Interviewer: The starting design is an antibody Fv, with chains marked H: and L: and each numbered sequentially: VH: EVQLVESGGGLVQPGGSLRLSCAASGFSIRRYGMHWVRQAPGKGLEWVASIYSFVDKTSYADSVKGRFTISADTSKNTAYLQMNSLRAEDTAVYYCARDMLTDDSSDSSDDVGKAYWGQGTLVTVSS VL: DIQMTQSPSSLSASVGDRVTITCRASQSISNYLAWYQQKPGKAPKLLIYSASSLASGVPSRFSGSRSGTDFTLTISSLQPEDFATYYCQQYRSSPYTFGQGTKVEIK

Its target is a DUF4404 family protein from Gammaproteobacteria: MSKQRIRELLDELGQELGRSDVDDEALDLFKALDSDIREASEAEGASSGAADADDELMQRARELEARFASKHPNLELFLREIADTLGKLGI

Backbone model:
């Protein structure tokens, strides 16, 4: 399922962040995004307003992707896939 | 200087409990993944548990799920492994390890390509 | 779960020999593979990370390579200090499994 794919990608990104030398601001932005994406994707089916929430989450993922673009290519790739998946789904 | 020191090992009866500690210095355990790896006498290495405090994620080997709990106290810069319902097959040296850095495009980090392990603490589960 | 099948389980070699140890992953792990060296009574020491990157302070006689899901550790000219047990570990996804180990002994 695509929601399971998103959770898997977030788990992998978290592990990769633990192996990457990123600044505290980037880590805080990721932590907030991770929490918000997981909350939106929970099995409780809280998705009725999901289209607008997904656009906001996707935009935050794209911004973080761009922050990593030149210095952290592995993190960039994970965030690109997360953003692409969010863009294709309503969560 | 990065250093990890395990403590809390000892002799315990089957069904008993122990809590292992991993005191860290030279870095914040909030920032890095922390792991427990064990090695039974004369056997290979077995991953046991991990914690990523910065994203509040834990994971466990199937052999210890429901019996062991990994945690961290960032104010004491210490990771823990609470081991309950211990069995003879849990007898091992338990190592604490920090994630290595493998991706640092800045080239300024001396930490890339370095792994940090404690010296290990022995847990013996015997009747 | 990703299984790591390491071979051989042991080998005997002489100083100066070329030694190869292999690990096979049961599924793709990309380059998320590490090689460790362990001597009796000591914690493991990292040799190789990201399948082929040499860890800090490790002699250049150690090298790692990947072909698909097959990974190889090579010691080009075995030295007396290289008699030890070697482990691969995948760190792509939990459980972060180790290979069974390869004991390298003096012939």
């Amino acid at each position: 399922m695509s929601k399971q794919r998103i959770r898997e990608l977030l788990d992998e990104l978290g592990q990769e962040l633990g192996r990457s030398d990123v600044d505290d601001e980037a880590l805080d932005l990721f932590k907030a995004l991770d929490s918000d994406i997981r909350e939106a994707s929970e099995a409780e089916g809280a998705s009725s307003g999901a289209a607008d929430a997904d656009d906001e989450l996707m935009q935050r993922a794209r911004e973080l992707e761009a922050r990593f673009a030149s210095k952290h290519p592995n993190l960039e790739l994970f965030l690109r896939e997360i953003a692409d998946t969010l863009g294709k789904l309503g969560i | 200087e990065v250093q990890l020191v395990e403590s809390g090992g000892g002799l315990v009866q089957p069904g008993g409990s122990l809590r292992l500690s991993c005191a860290a210095s030279g870095f914040s355990i909030r920032r890095y993944g922390m792991h427990w790896v064990r090695q039974a006498p004369g056997k290979g290495l077995e991953w046991v548990a991990s914690i990523y405090s910065f994203v509040d994620k834990t994971s466990y080997a199937d052999s210890v799920k429901g019996r062991f709990t990994i945690s961290a106290d960032t104010s004491k810069n210490t990771a823990y492994l609470q081991m309950n319902s211990l069995r003879a097959e849990d007898t091992a040296v338990y190592y604490c390890a920090r994630d290595m850095l493998t991706d640092d495009s800045s080239d300024s980090s001396d930490d890339v390509g370095k792994a940090y392990w404690g010296q290990g603490t022995l847990v013996t589960v015997s009747s | 779960d990703i299984q790591m099948t390491q071979s051989p389980s042991s080998l005997s070699a002489s100083v100066g020999d070329r030694v190869t140890i292999t690990c096979r992953a049961s599924q793709s792990i990309s380059n998320y593979l590490a090689w460790y060296q362990q001597k009796p009574g000591k914690a493991p020491k990292l040799l190789i990370y990201s399948a082929s990157s040499l860890a800090s302070g490790v002699p250049s006689r150690f090298s790692g390579s990947r072909s698909g899901t097959d990974f190889t550790l090579t010691i080009s000219s075995l030295q007396p200090e290289d008699f030890a047990t070697y482990y691969c570990q995948q760190y792509r996804s939990s459980p972060y499994t180790f290979g069974q180990g390869t004991k390298v002994e003096i012939k």

How does the antibody sit?

Designer: Every structure and outcome here is a computer prediction, not a measurement. The Fv lies across a helical surface and adjoining loops. H:Phe54 rests on the target's Gly14, Leu17, Gly18 and Leu27, with H:Val55 against Phe30 and H:Tyr52 against Gln15. CDR-H3 and L:Tyr91 gather around target Arg19. H:Arg30, H:Lys57 and L:Arg92 form salt bridges with target Asp28, Asp11 and Glu12, respectively.

Interviewer: What happens with H:Y52I, H:V55N and H:S109D?

Designer: Predicted affinity is about the same. H:Ile52 keeps the tyrosine's contact with target Gln15. Polar H:Asn55 only grazes target Phe30, but H:Phe54 now reaches that ring, perhaps compensating. H:Asp109 loses the serine's faint touch on target Asp21. The starting design remains the incumbent, the best so far.

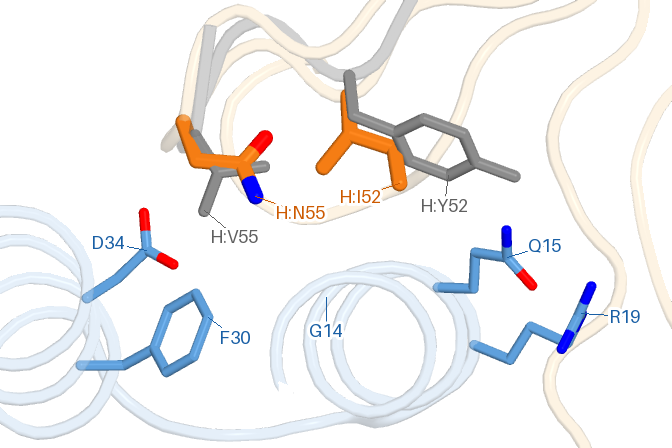
H:Y52I and H:V55N near target Gly14, Gln15 and Phe30, with old side chains gray, new ones orange and target residues blue. In every panel, a dashed line is a polar contact in that particular model; the discussion ignores those that don't recur across predictions.

Interviewer: And H:Y32H with H:M100Q?

Designer: The pair is predicted to be tolerated, without displacing the incumbent. H:His32 hydrogen-bonds to the backbone of target Gly18, which the tyrosine only brushes, while H:100 stays marginal to target Arg19. An extra hydrogen bond need not pay, since its partners must give up water.

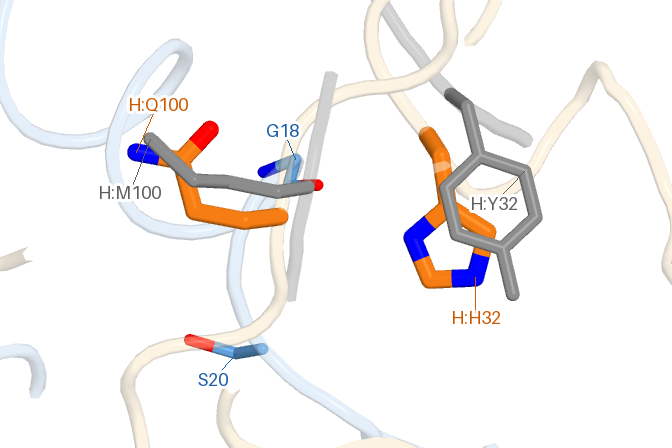
H:Y32H and H:M100Q with target Gly18 and Ser20.

Interviewer: What about H:L101M, H:T102R and L:Y96S?

Designer: This mutant is computed to be unfavorable and is dropped. In the incumbent, H:Leu101 and H:Thr102 engage target Arg19, and L:Tyr96 hydrogen-bonds to target Gln15. Serine may be too short, or arginine repelled by Arg19, but the mutant has no reliable modelled placement to check.

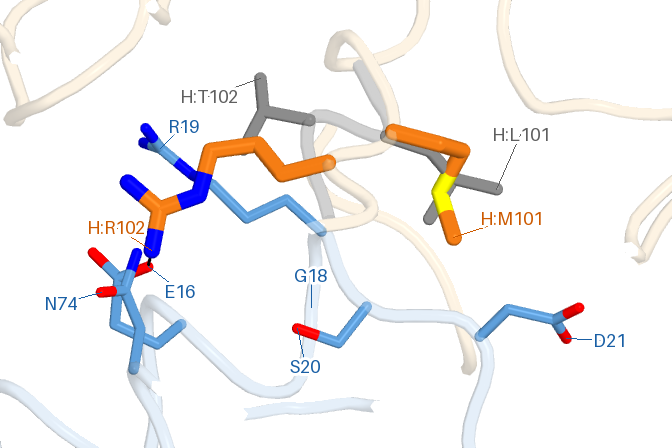
H:L101M and H:T102R around target Arg19, Ser20 and Asp21.

Interviewer: How do H:D104E and H:S105T fare?

Designer: Predicted affinity hardly moves, so the incumbent stays. Neither acid at H:104 holds a steady contact. H:Thr105 still lies against target Lys71 but loses the serine's hydrogen bond to its backbone, suggesting that bond is dispensable.

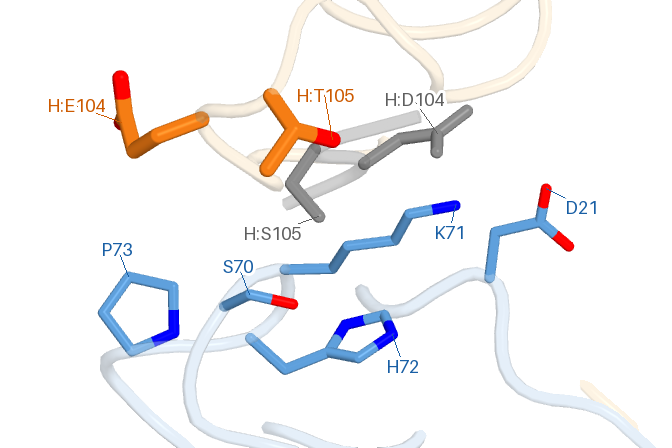
H:S105T and H:D104E near target Asp21, Lys71 and His72.

Interviewer: Suppose the substitutions are H:V55I and H:D103Y?

Designer: They are computed to be neutral and are not kept. H:Ile55 adds target Gly14 to its Phe30 contact, while H:Phe54 lets go of Gly14. H:Tyr103 spreads beyond target Ser20 to Val22, Lys71 and His72, and makes a backbone bond with Asp21. The broader footprint brings no evident benefit.

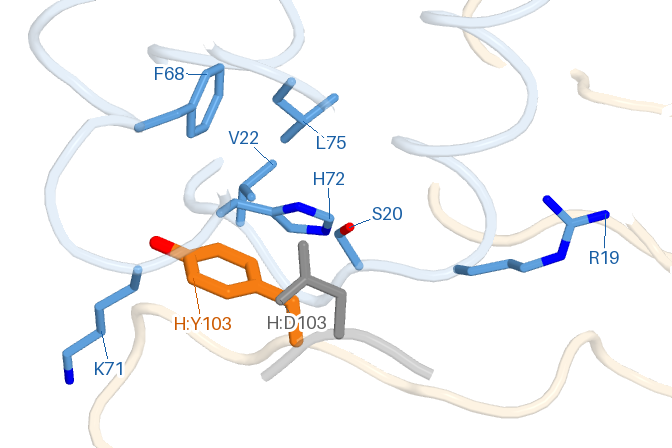
H:D103Y among target Ser20, Val22, Lys71 and His72.

Interviewer: What do H:R30N, H:D56Q and H:M100F do?

Designer: Predicted affinity falls, and the incumbent stands. Asparagine cannot reproduce H:Arg30's salt bridge with target Asp28, while H:Asp56 and H:Met100 start with only glancing contacts. The lost charge is a plausible cause, but the mutant's position on the target is too uncertain to say.

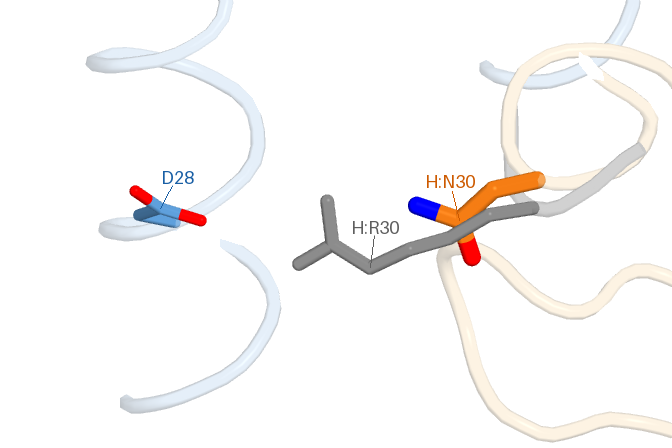
H:R30N beside target Asp28, with the mutant laid onto the earlier design's pose.

Interviewer: How about H:R31K and H:Y32F?

Designer: Predicted affinity rises, making this mutant the incumbent. H:Arg31 hydrogen-bonds to the backbone of target Leu17 and Ser20, whereas H:Lys31 pairs with Asp24 and lies along Leu27. H:Phe32, like the tyrosine, just skims target Gly18. Lysine's charged tip and nonpolar stem seem well suited here, though the two substitutions share the credit.

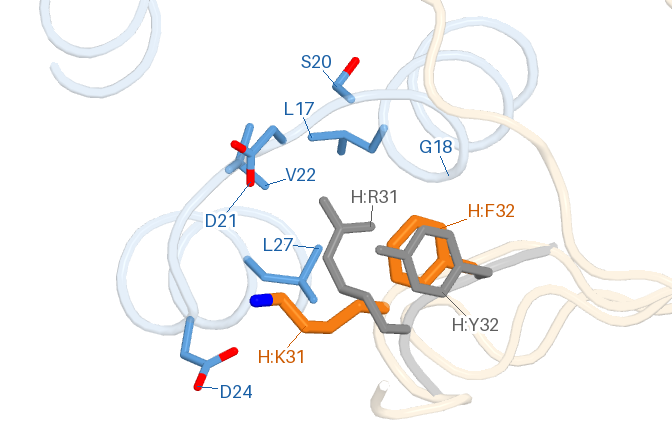
H:R31K and H:Y32F near target Gly18, Asp24 and Leu27.

Interviewer: What comes of H:R30Q with L:Y91R?

Designer: The combination is predicted to be damaging and is set aside. H:Gln30 gives up the salt bridge to target Asp28. L:Arg91 keeps its backbone bond to target Arg19, but replaces aromatic packing with a neighboring positive charge. Either change could cost electrostatic attraction.

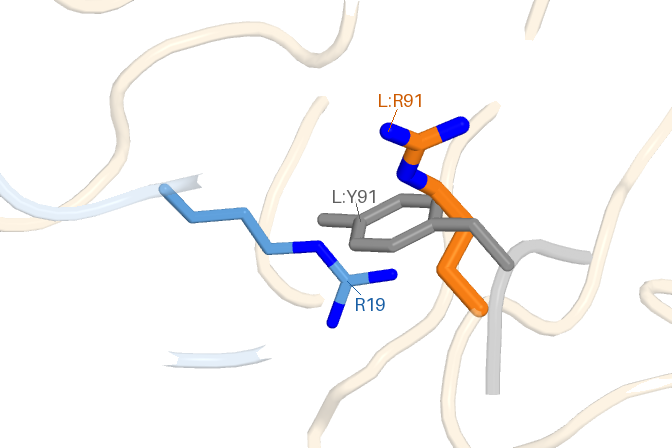
L:Y91R beside target Arg19.

Interviewer: And H:F54I, H:S106A and L:R92K?

Designer: Predicted affinity is essentially unchanged, as is the incumbent. H:Ile54 keeps target Leu27, loses Gly14, Leu17 and Gly18, and gains a backbone bond to target Lys31. H:Ala106 sheds a faint contact with target Lys71, and L:Lys92 loses the bridge to Glu12. New contacts, including H:Tyr52 bonding to target Arg19, may offset these losses.

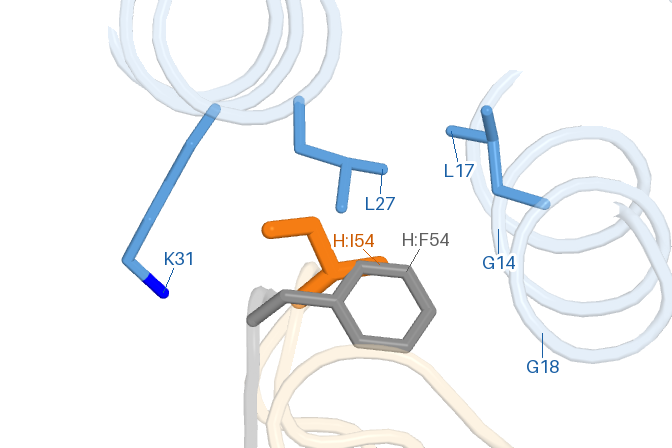
H:F54I with target Gly14, Leu17, Gly18, Leu27 and Lys31.

Interviewer: What about H:F32Q and H:Y52T?

Designer: Predicted affinity is lower, so neither is kept. H:Gln32 gains a hydrogen bond to the backbone of target Ser20, but H:Thr52 loses Gln15 and scarcely reaches Gly14. The earlier isoleucine at H:52 keeps Gln15 in a tolerated mutant, so that contact may matter more than the ring itself.

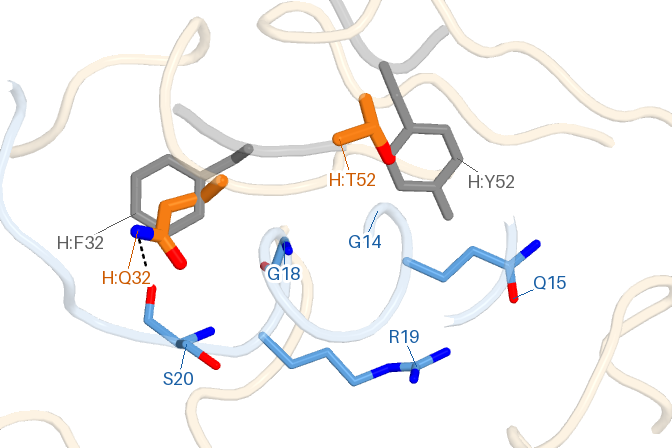
H:Y52T and H:F32Q near target Gly14, Gln15 and Ser20.

Interviewer: How does H:S106L with L:Y91N turn out?

Designer: It is computed to be unfavorable, leaving the incumbent in place. H:Leu106 stays peripheral, near target Ser70 and Lys71. L:Asn91 retains both the backbone bond and the packing with target Arg19, so the contacts don't explain the drop. An aromatic face may simply suit arginine better.

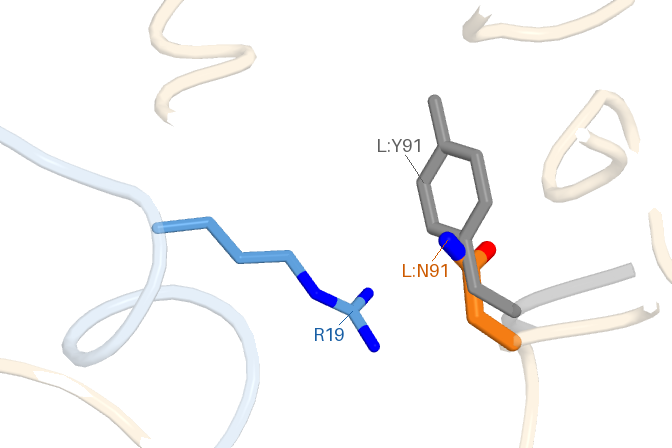
L:Y91N beside target Arg19.

Interviewer: What happens with H:K57R and H:L101I?

Designer: These are predicted to be advantageous, and both enter the incumbent. H:Lys57 bridges to target Asp11 alone, while arginine's broad guanidinium reaches Asp34 too, despite nearby target Arg38. H:Ile101 gives up the leucine's packing along target Arg19, Ser20 and Asp21. The added salt bridge is the likelier source of the gain, though it isn't isolated.

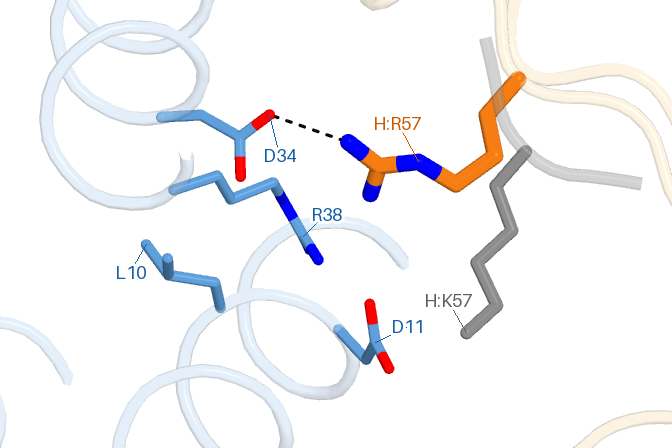
H:K57R with target Leu10, Asp11, Asp34 and Arg38.

Interviewer: And H:D99T with L:R92S?

Designer: Predicted affinity falls sharply, and the incumbent stays. H:Thr99 still touches target Arg19 but offers it no negative charge. L:Ser92 loses the bridge to target Glu12, and H:Gly33's backbone bond with target Gly18 disappears. Since the L:Lys92 mutant tolerates losing that bridge, I suspect H:Asp99 matters, although serine also removes the positive charge that lysine keeps.

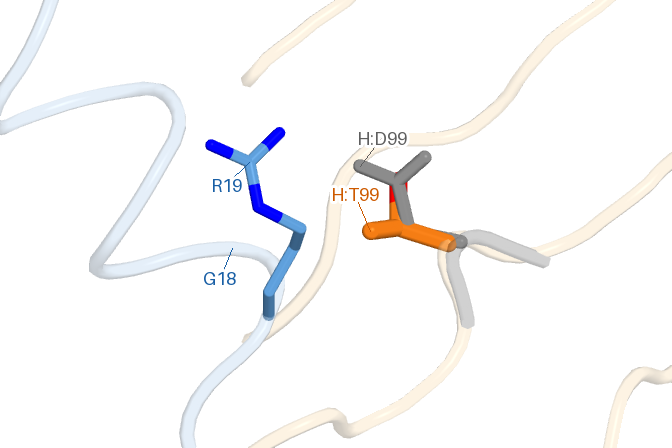
H:D99T beside target Gly18 and Arg19.

Interviewer: What do H:D103I and L:Y32G give?

Designer: A much lower predicted affinity, so they are discarded. H:Ile103 trades a hydrogen bond with target His72 for contact with Asn74. L:Gly32 loses the tyrosine's hydrogen bond and packing with target Glu16, and L:Tyr91's backbone bond to Arg19 goes too. With tyrosine tolerated at H:103 earlier, removing the L:32 side chain looks the likelier cause.

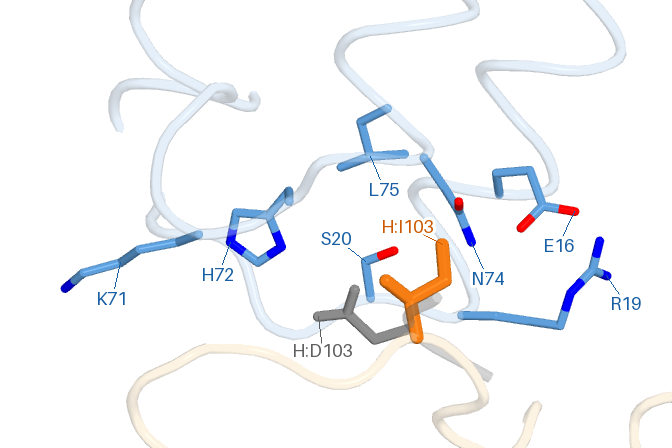
H:D103I near target Arg19, His72 and Asn74.

Interviewer: What about H:G33A, H:V55L and H:T102S?

Designer: Predicted affinity is higher, and all three join the incumbent. H:Ala33 keeps the backbone bond with target Gly18 and adds packing there. H:Leu55 extends from target Phe30 to Gly14 and Lys31, while H:Ser102 preserves the backbone bond with Arg19. H:Lys31 and H:Phe32 also engage target Asp21, though L:Tyr91's backbone bond is lost. Glycines leave a helix surface open, so closer nonpolar filling may explain the joint gain.

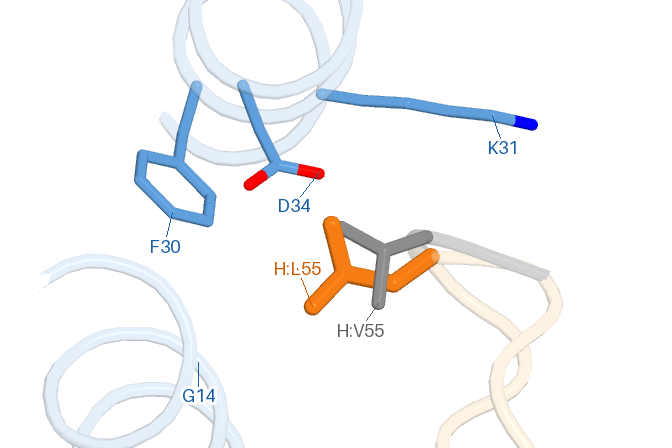
H:V55L with target Gly14, Phe30, Lys31 and Asp34.

Interviewer: And H:Y52F with H:D104E?

Designer: The pair is computed to be unfavorable and is not adopted. H:Phe52 shifts from target Gly14 and Gln15 toward Leu17, H:Phe54 leaves Leu17 and Gly18, and H:Asp56 loses a salt bridge with target Lys31. H:Glu104, unlike the loosely placed aspartate, bonds to target Asp21's backbone but approaches its negative charge. H:D104E is tolerated in an earlier background, which points tentatively to the missing tyrosine hydroxyl.

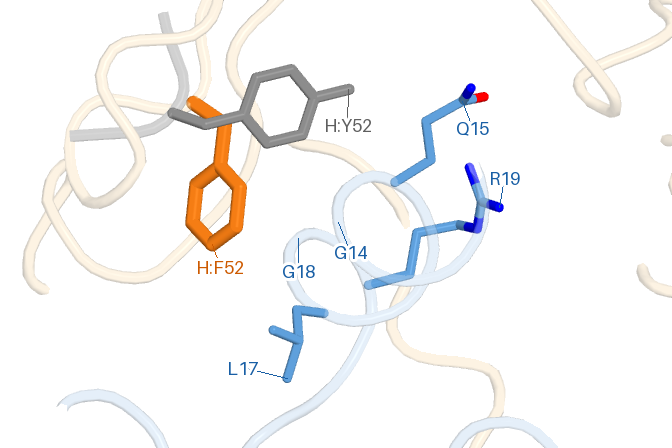
H:Y52F near target Gly14, Gln15, Leu17 and Gly18.

Interviewer: Which design comes out best overall?

Designer: The one carrying H:R31K, H:Y32F, H:G33A, H:V55L, H:K57R, H:L101I and H:T102S. Its predicted affinity is far higher than the starting design's, and its interface is modelled with confidence. Its sequence is: VH: EVQLVESGGGLVQPGGSLRLSCAASGFSIRKFAMHWVRQAPGKGLEWVASIYSFLDRTSYADSVKGRFTISADTSKNTAYLQMNSLRAEDTAVYYCARDMISDDSSDSSDDVGKAYWGQGTLVTVSS VL: DIQMTQSPSSLSASVGDRVTITCRASQSISNYLAWYQQKPGKAPKLLIYSASSLASGVPSRFSGSRSGTDFTLTISSLQPEDFATYYCQQYRSSPYTFGQGTKVEIK

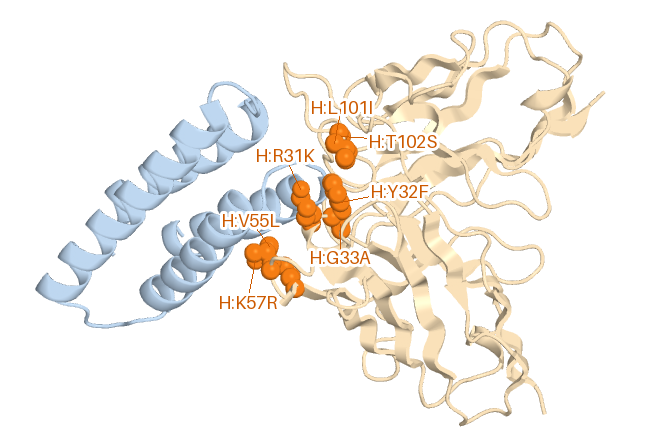
The whole final complex, with the target pale blue, the binder pale orange and side chains that differ from the start as orange spheres.

Interviewer: So what does this target want from a binder?

Designer: The predictions favor positive side chains facing its acids: H:Arg30 at Asp24 and Asp28, H:Lys31 near Asp21 or Asp24, and H:Arg57 between Asp11 and Asp34. They favor nonpolar cover over target Gly14, Gly18, Leu27 and Phe30, supplied by H:Ala33, H:Phe54 and H:Leu55. Target Arg19 appears to want an acid and a ring, H:Asp99 and L:Tyr91, plus backbone bonds from CDR-H3. Tyrosines at H:52 and L:96 suit target Gln15, as L:Tyr32 suits Glu16.

Because the substitutions come in groups, the cautions are inferences too. The predictions argue against neutralizing H:30 or H:99, stripping the light-chain tyrosines or L:Arg92 down to small residues, losing H:52's contact with Gln15, and placing positive charge beside Arg19. Extra contacts around target Lys71 bring no clear predicted gain.